The starting design is an antibody Fv that sits across a loop of a bacterial MoaD/ThiS family protein and reaches onto the neighbouring helices and strand. All structures and binding changes here come from a computational model that judges predicted interfaces, and none is measured.

Target: MEITVKLFATLRKYLPEGSDRFSCHLQLDSDVKVLDVIKKLGIPEDMPKIILINGIHAKIDQKLKNGDLVAIFPPVAGG

Starting Fv: VH: QVQLVQSGAEVKKPGSSVKVSCKASGGTFDDYAMHWVRQAPGQGLEWIGRIDPEYGETNYNQKFKGRATITADKSTSTAYMELSSLRSEDTAVYYCARLGDPRYPSFDYWGQGTLVTVSS VL: QIQLTQSPSSLSASVGDRVTITCSASSSVYFLYWYQQKPGKAPKAWIYYTSRLASGVPSRFSGSGSGTDYTLTISSLQPEDFATYYCQQFYGGLATFGGGTKVEIK

This is the structural model for those sequences.
């Protein structure tokens, strides 16, 4: 499956080569969760973060499906 | 069409610093990270770090943390890499590279390289 | 930081030979790239995301792997394939290159 991952603010430092400044596109197997994406990018699992899938709040263990847009933010406040 | 033009070759003494420039033209400077990579004579490629020109956020190879400083000036579309406390093993060709989006043709762009020689 | 070990460090092969070079990571990675570099030139992106060929790369090149073990394969070596090939990974905001594999035609 293919998904789009957007990283915001200080999380942009985890974007790999070949990304635009906000997003990367991942080709993944079936049965992939948000946590697996976080692991592949090397974002610390215990770092506080806000996760949206297609604009809706999601948990780190939520399954992904083809075409999903995953947005990840640091928690609040400045930005 | 993006072009990256680097400053000229430099000869430096041990213990000094060098600052290499990389001017981008033909594209949006702040859309992609700018990488710095070096290659000692007859040796492999070594990643120094990168900068997000829009946000100013930097990532460094731990080997160079404390000695390398990567900056960017959006007004001149120029990235810089400064390496301090130079040693003879820092003799290398230093490249800047913009690794673009692989969905487009010619997605990677490299500067011509800057030879930095450290000798007494 | 993740270390990449390429094997072999150099090889000689005849035109038409199948050539395989490997890249081993010290821990699991996902973003794995290959670069080709000819003498006196800057590197060029060759393969990205393990198996996707950069624009203009001949179809005799392929990449595969997952986790810690990755390969670049040339199905039928040509004289223009004389070069050094580097793998590179990205994880946790940090990149590293492998030590390179020099491919010589003979």
């Amino acid at each position: 499956m293919e998904i789009t991952v957007k990283l915001f603010a200080t999380l942009r430092k985890y974007l790999p080569e070949g990304s635009d400044r906000f997003s990367c596109h991942l080709q993944l197997d079936s049965d992939v969760k948000v946590l697996d994406v976080i692991k592949k990018l090397g974002i610390p699992e215990d770092m506080p973060k806000i996760i949206l899938i297609n604009g809706i709040h999601a948990k780190i263990d939520q399954k992904l499906k083809n075409g999903d847009l995953v947005a990840i933010f640091p928690p609040v406040a400045g930005g | 069409q993006v072009q990256l033009v680097q400053s000229g070759a430099e000869v430096k003494k041990p213990g000094s610093s060098v600052k290499v420039s990389c001017k981008a033209s033909g594209g949006t400077f702040d859309d992609y990270a700018m990488h710095w990579v070096r290659q000692a004579p007859g040796q492999g490629l070594e990643w120094i770090g990168r900068i997000d020109p829009e946000y100013g956020e930097t990532n460094y190879n731990q080997k160079f943390k404390g000695r390398a400083t990567i900056t960017a000036d959006k007004s001149t579309s120029t990235a810089y890499m400064e390496l301090s406390s130079l040693r003879s093993e820092d003799t290398a060709v230093y490249y800047c590279a913009r690794l673009g989006d692989p969905r487009y043709p010619s997605f990677d762009y490299w500067g011509q390289g800057t030879l930095v020689t450290v000798s007494s | 930081q993740i270390q990449l070990t390429q094997s072999p460090s150099s090889l000689s092969a005849s035109v038409g030979d199948r050539v395989t070079i490997t890249c081993s990571a010290s821990s699991s990675v996902y973003f794995l790239y290959w670069y080709q570099q000819k003498p006196g030139k800057a590197p060029k992106a060759w393969i990205y995301y393990t198996s996707r060929l950069a624009s203009g790369v001949p179809s005799r090149f392929s990449g595969s792997g997952s986790g810690t073990d990755y390969t670049l394969t040339i199905s039928s070596l040509q004289p223009e394939d004389f070069a050094t090939y580097y793998c590179q990974q990205f994880y946790g905001g940090l990149a590293t290159f492998g030590g390179g594999t020099k491919v010589e035609i003979k």

H: and L: mark the binder's heavy and light chains, and unprefixed residues are the target's. Numbering is sequential along each chain.

On the heavy side, H:D52 forms a salt bridge with R12, while H:D31 and H:E54 pair with R21. On the light side, aromatic residues cover P16, L26, L28 and L41. Between them, E17 lies against H:H35, H:L99 and L:Y33 and hydrogen-bonds to L:Q88.

## Variant 1: L:L94I

The L:L94I form of the binder is predicted to grip the target more tightly, and becomes the baseline. Neither leucine nor isoleucine makes steady target contact at this CDR-L3 position. Elsewhere, the hydrogen bond from L:R52 to Q27 disappears, so the contacts don't explain the gain.

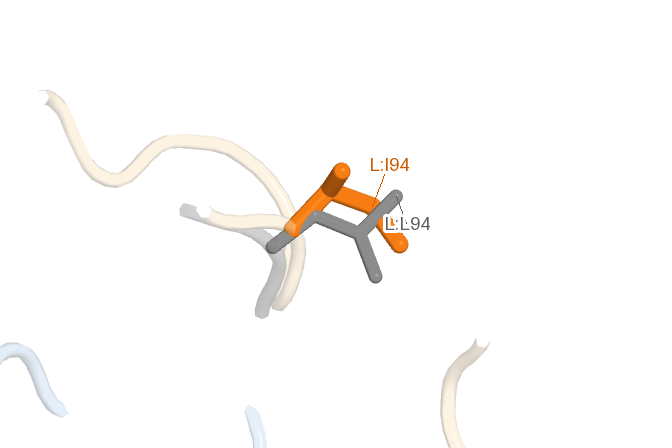
L:L94I, with the old side chain gray and the new one orange; target residues, blue in other close-ups, are too distant to appear. These views use one predicted model apiece and draw its polar contacts as dashes; the description keeps to bonds found in a majority of the models.

## Variant 2: L:G93Y

The binder bearing L:G93Y is predicted to stick far worse than the baseline, and is dropped. This CDR-L3 glycine only grazes K13 and Y14. With tyrosine, the model cannot place the binder reliably. A large ring may not fit here, or the loop may need glycine's backbone freedom.

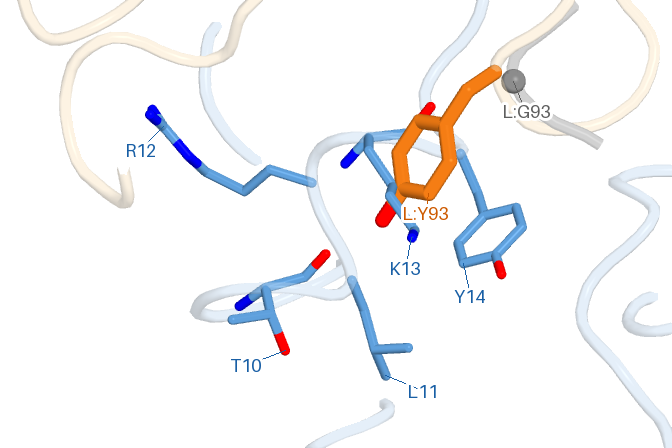
L:G93Y laid onto the baseline pose, beside target residues T10 to Y14.

## Variant 3: L:Y30H

With L:Y30H, predicted affinity falls sharply, so the tyrosine stays. In CDR-L1, it rests against L26 and K40 and hydrogen-bonds to the Q27 backbone. The histidine variant yields no trustworthy pose, but a shorter, more polar side chain would plausibly struggle to do both jobs.

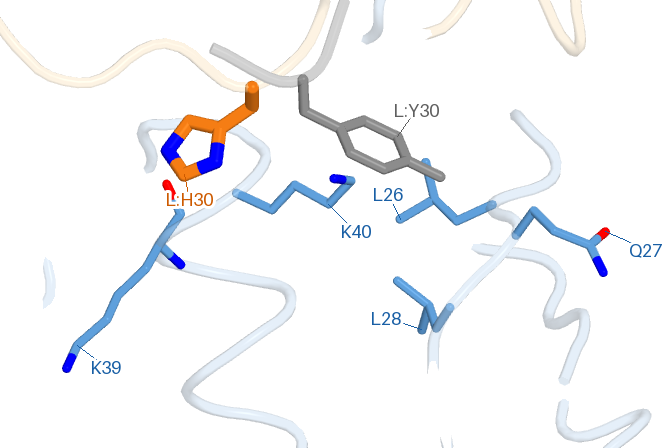
L:Y30H with target residues L26, Q27, L28, K39 and K40.

## Variant 4: L:F31S

Put L:F31S into this binder and the target is expected to find it a much looser partner. The CDR-L1 phenylalanine covers a hydrophobic patch made of P16, L26 and L41. Small, polar serine probably leaves that patch uncovered, though the modelled complex is too uncertain to show it. The baseline stands.

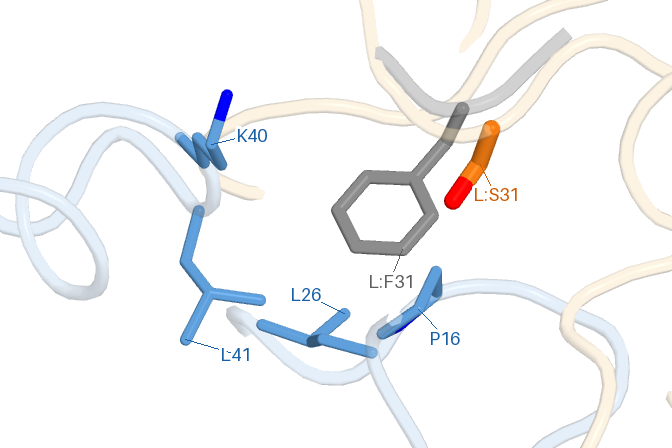
L:F31S laid onto the baseline pose, with target residues P16, L26, K40 and L41.

## Variant 5: H:R50L

When the binder carries H:R50L, its computed affinity rises, and the mutation is kept. The CDR-H2 arginine lies along K13 and hydrogen-bonds to its backbone, whereas leucine hardly reaches it. Meanwhile, the backbone of H:D30 gains a hydrogen bond to R12. Removing a positive charge near R12 and K13 may be worth more than the lost contact.

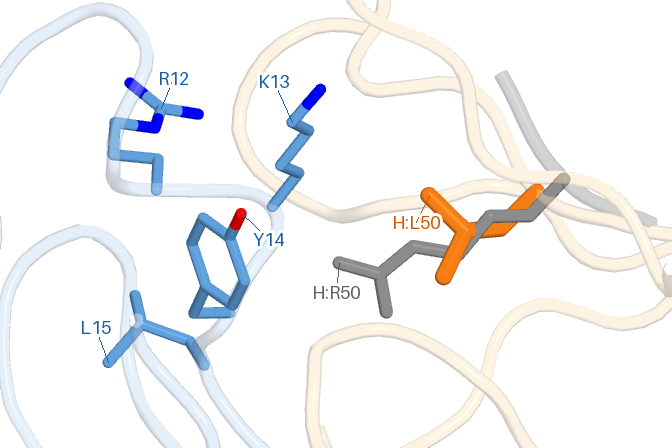
H:R50L with target residues R12 to L15.

## Variant 6: H:H35R and H:L99R

The form with H:H35R and H:L99R grips more tightly in the model, and both join the baseline. The old residues, in CDR-H1 and CDR-H3, touch E17 without forming salt bridges. Each arginine keeps that contact and adds a salt bridge, and L:Y35 gains a hydrogen bond to E17. Better compensation of the glutamate's charge is a likely reason, but neither mutation can be credited separately.

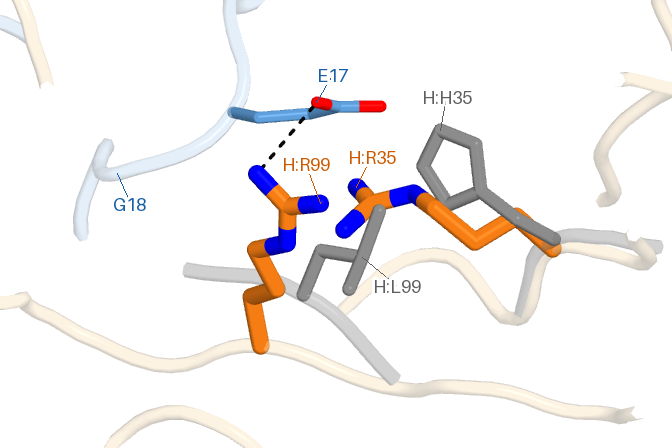
H:H35R and H:L99R with target residues E17 and G18.

## Variant 7: L:Y30H and L:G92L

The binder bearing L:Y30H and L:G92L is predicted to stick less well than the baseline, so neither is kept. Histidine gives up the tyrosine's contacts with L26, Q27 and L28, instead hydrogen-bonding to K40 and touching G42. In CDR-L3, leucine meets K13 and Y14, but the glycine's backbone hydrogen bond to L41 is gone.

The whole pose shifts. The heavy chain gains contacts with S19 and H25 while H:D30 and H:D52 lose contacts with R12, apparently a poor trade overall.

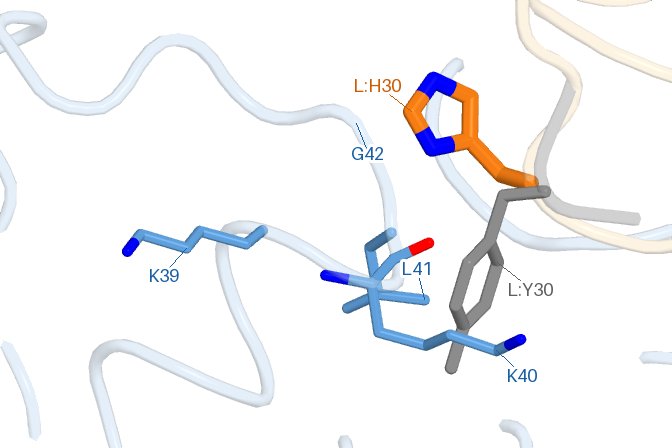
L:Y30H with target residues K39 to G42, the old binder laid onto the new pose.

## Variant 8: H:D30K and L:G93Y

With H:D30K and L:G93Y, computed affinity drops steeply, and the baseline is unchanged. H:D30, in CDR-H1, bonds to R12 through its backbone, while L:G93 brushes K13, Y14 and L41. No dependable pose emerges for the pair. Lysine could repel R12 and tyrosine could crowd CDR-L3, but this variant cannot separate those effects.

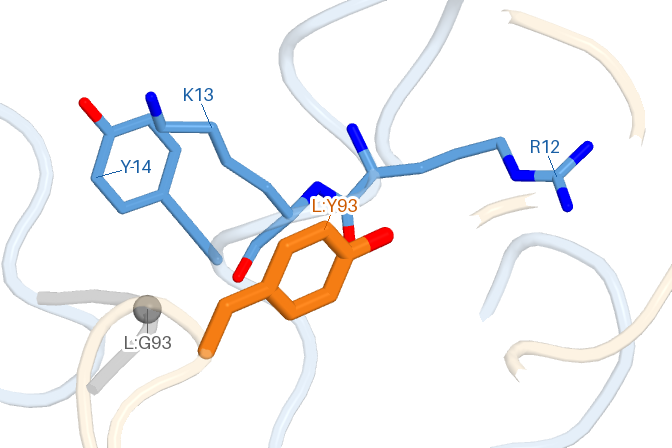
L:G93Y with target residues R12, K13 and Y14.

## Variant 9: L:Y30H

If L:Y30H alone goes into the current baseline, the model makes it a looser partner, and it is set aside. Histidine touches K40 and hydrogen-bonds to it, but loses L26, L28 and the Q27 backbone. A new polar contact seems not to replace the tyrosine's reach across the strand.

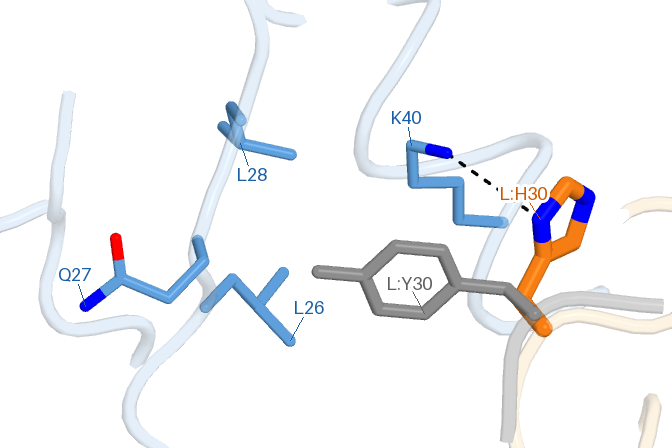
L:Y30H with target residues L26, Q27, L28 and K40.

## Variant 10: L:G93Y

Should the binder carry L:G93Y alone, its affinity is expected to fall a long way, so glycine stays. Its light contact with K13, Y14 and L41 again gives way to a complex the model cannot settle. The tyrosine is therefore enough for a large predicted loss without H:D30K, whose own effect remains unknown.

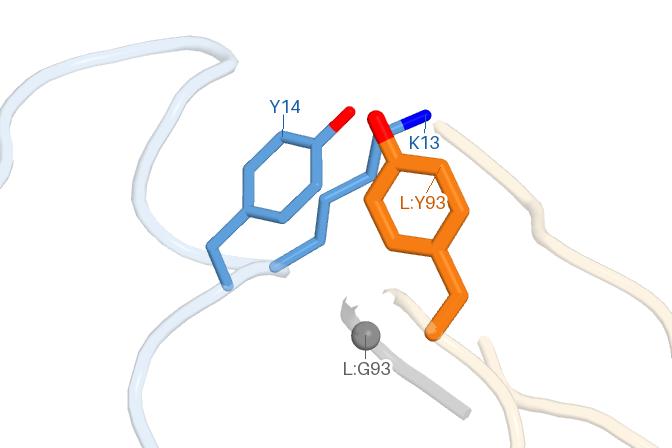
L:G93Y laid onto the baseline pose, with target residues K13 and Y14.

## Variant 11: L:G92L

The L:G92L form is predicted to grip far less tightly and is discarded. Leucine touches G42, but the backbone-to-backbone hydrogen bond with L41 is lost, and neighbouring L:Y91 comes away from K40 and L41. A new backbone bond from H:D31 to R12 does not compensate. Glycine probably lets CDR-L3 approach the end of this helix closely.

The loss is milder alongside L:Y30H in variant 7, perhaps because the shifted pose there accommodates leucine differently.

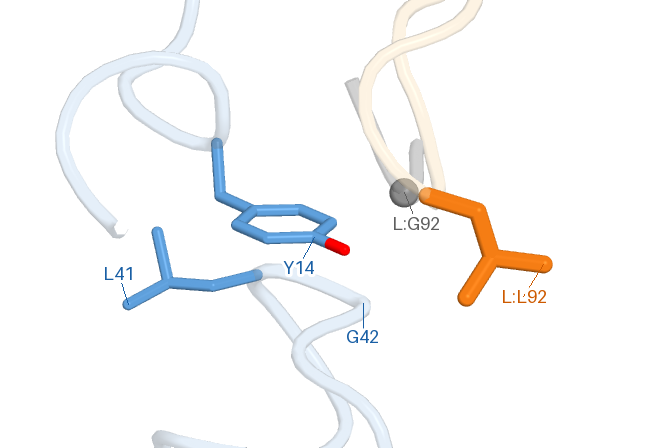
L:G92L with target residues Y14, L41 and G42.

## Variant 12: H:D31Y and H:R99F

The binder bearing H:D31Y and H:R99F sticks better than the baseline in the model, and both are carried forward. Each gives up a salt bridge but keeps its partner: the CDR-H1 tyrosine lies against R21, and the phenylalanine against E17. H:R35 gains a hydrogen bond to the L15 backbone and H:F107 meets E17, while L:Y35 loses its bond to E17.

One reading is that H:R35 supplies enough charge for E17, leaving its neighbours free to provide close packing. How the gain divides between the mutations is unknown.

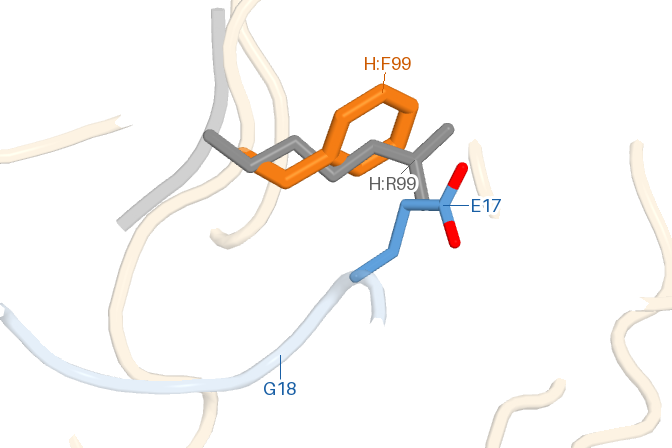
H:R99F with target residues E17 and G18.

## Variant 13: L:Y91D

With L:Y91D, predicted affinity falls heavily, and the mutation is dropped. The CDR-L3 tyrosine spreads over K40, L41 and G42, whereas aspartate only skims K39, K40 and G42. Heavy-chain contacts with L15, E17 and G18 are lost too. Despite the nearby lysines, this site seems to value a broad ring over a short acid.

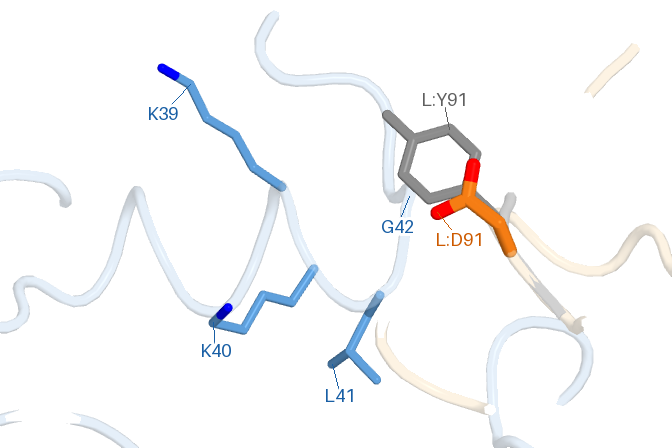
L:Y91D with target residues K39 to G42.

## Variant 14: H:D52E and L:F90N

Build in H:D52E and L:F90N, and the target is expected to find the binder a far looser partner. H:D52, in CDR-H2, forms a salt bridge with R12, and L:F90, in CDR-L3, sits against Y14, L15 and P16. The variant cannot be placed with confidence. Glutamate's extra length might disturb the salt bridge, and asparagine offers much less hydrophobic surface, so either could contribute. Neither is kept.

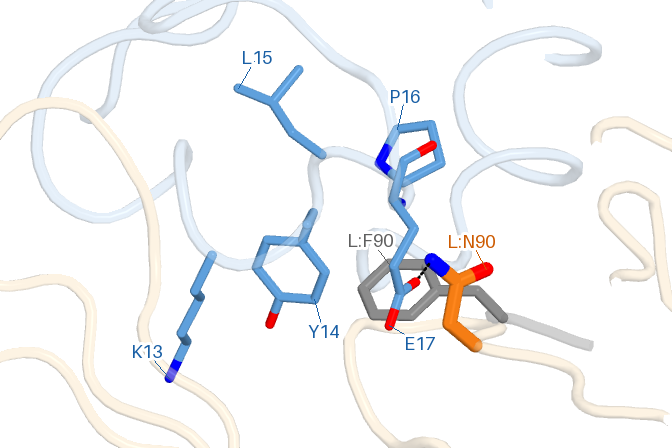
L:F90N with target residues K13 to E17.

## Variant 15: L:G93W

When the binder carries L:G93W, its computed affinity is much lower, and the baseline holds. Tryptophan presses against K13, which glycine only brushes, and other light-chain contacts form with P16 and E17. However, H:R35 loses its bond to L15, H:D52 its packing against R12, and H:N59 its contact with K13. Bulk here appears to unsettle the heavy chain's fit.

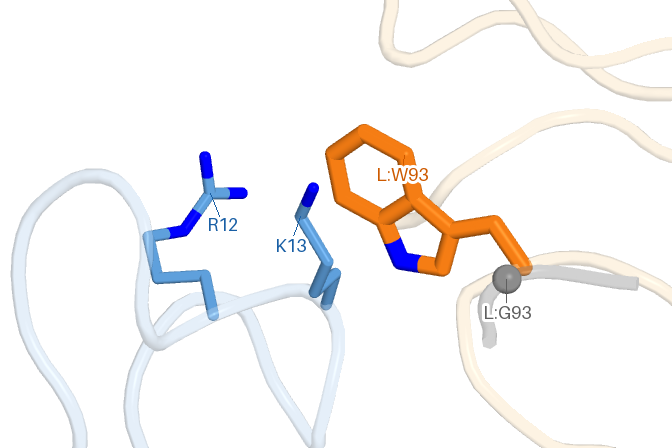
L:G93W with target residues R12 and K13, the old binder laid onto the new pose.

## The best design and what the target favors

Variant 12 is the best overall, with far better predicted binding than the start and a confidently modelled interface. It carries L:L94I, H:D31Y, H:H35R, H:R50L and H:L99F, the last reached by way of arginine.

Final Fv: VH: QVQLVQSGAEVKKPGSSVKVSCKASGGTFDYYAMRWVRQAPGQGLEWIGLIDPEYGETNYNQKFKGRATITADKSTSTAYMELSSLRSEDTAVYYCARFGDPRYPSFDYWGQGTLVTVSS VL: QIQLTQSPSSLSASVGDRVTITCSASSSVYFLYWYQQKPGKAPKAWIYYTSRLASGVPSRFSGSGSGTDYTLTISSLQPEDFATYYCQQFYGGIATFGGGTKVEIK

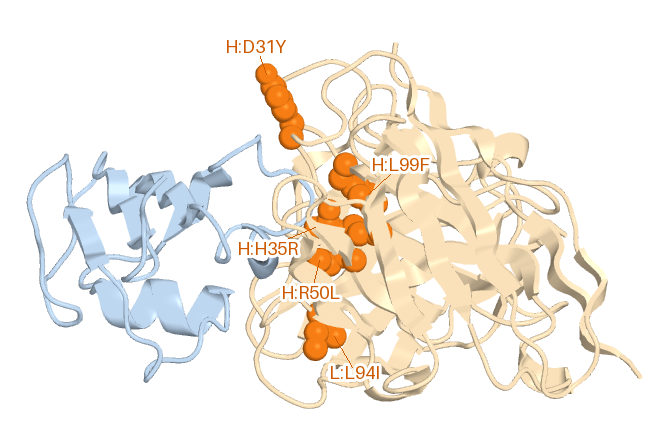
The final complex, with the target pale blue, the binder pale orange and side chains that differ from the start as orange spheres.

At the centre, the predictions favor surrounding E17 with a positive charge at H:R35, aromatic packing from H:F99, H:F107 and L:Y33, and a hydrogen bond from L:Q88. Along the basic stretch of R12, K13 and R21, the favored design has acids at H:D52, H:E54 and H:E57, rings at H:Y31 and H:Y55, and neutral H:L50 in place of arginine. Several of these roles rest on modelled contacts alone.

On the light chain, the predictions favor large aromatics: L:Y30 across the strand, L:F31 on the hydrophobic patch, L:Y91 over K40 to G42 and, less directly tested, L:F90 along Y14 to P16. They also favor keeping L:G92 and L:G93 as glycines. The changes to avoid are smaller polar residues in place of those rings and bulky residues in place of those glycines, even when the new side chain makes a contact of its own.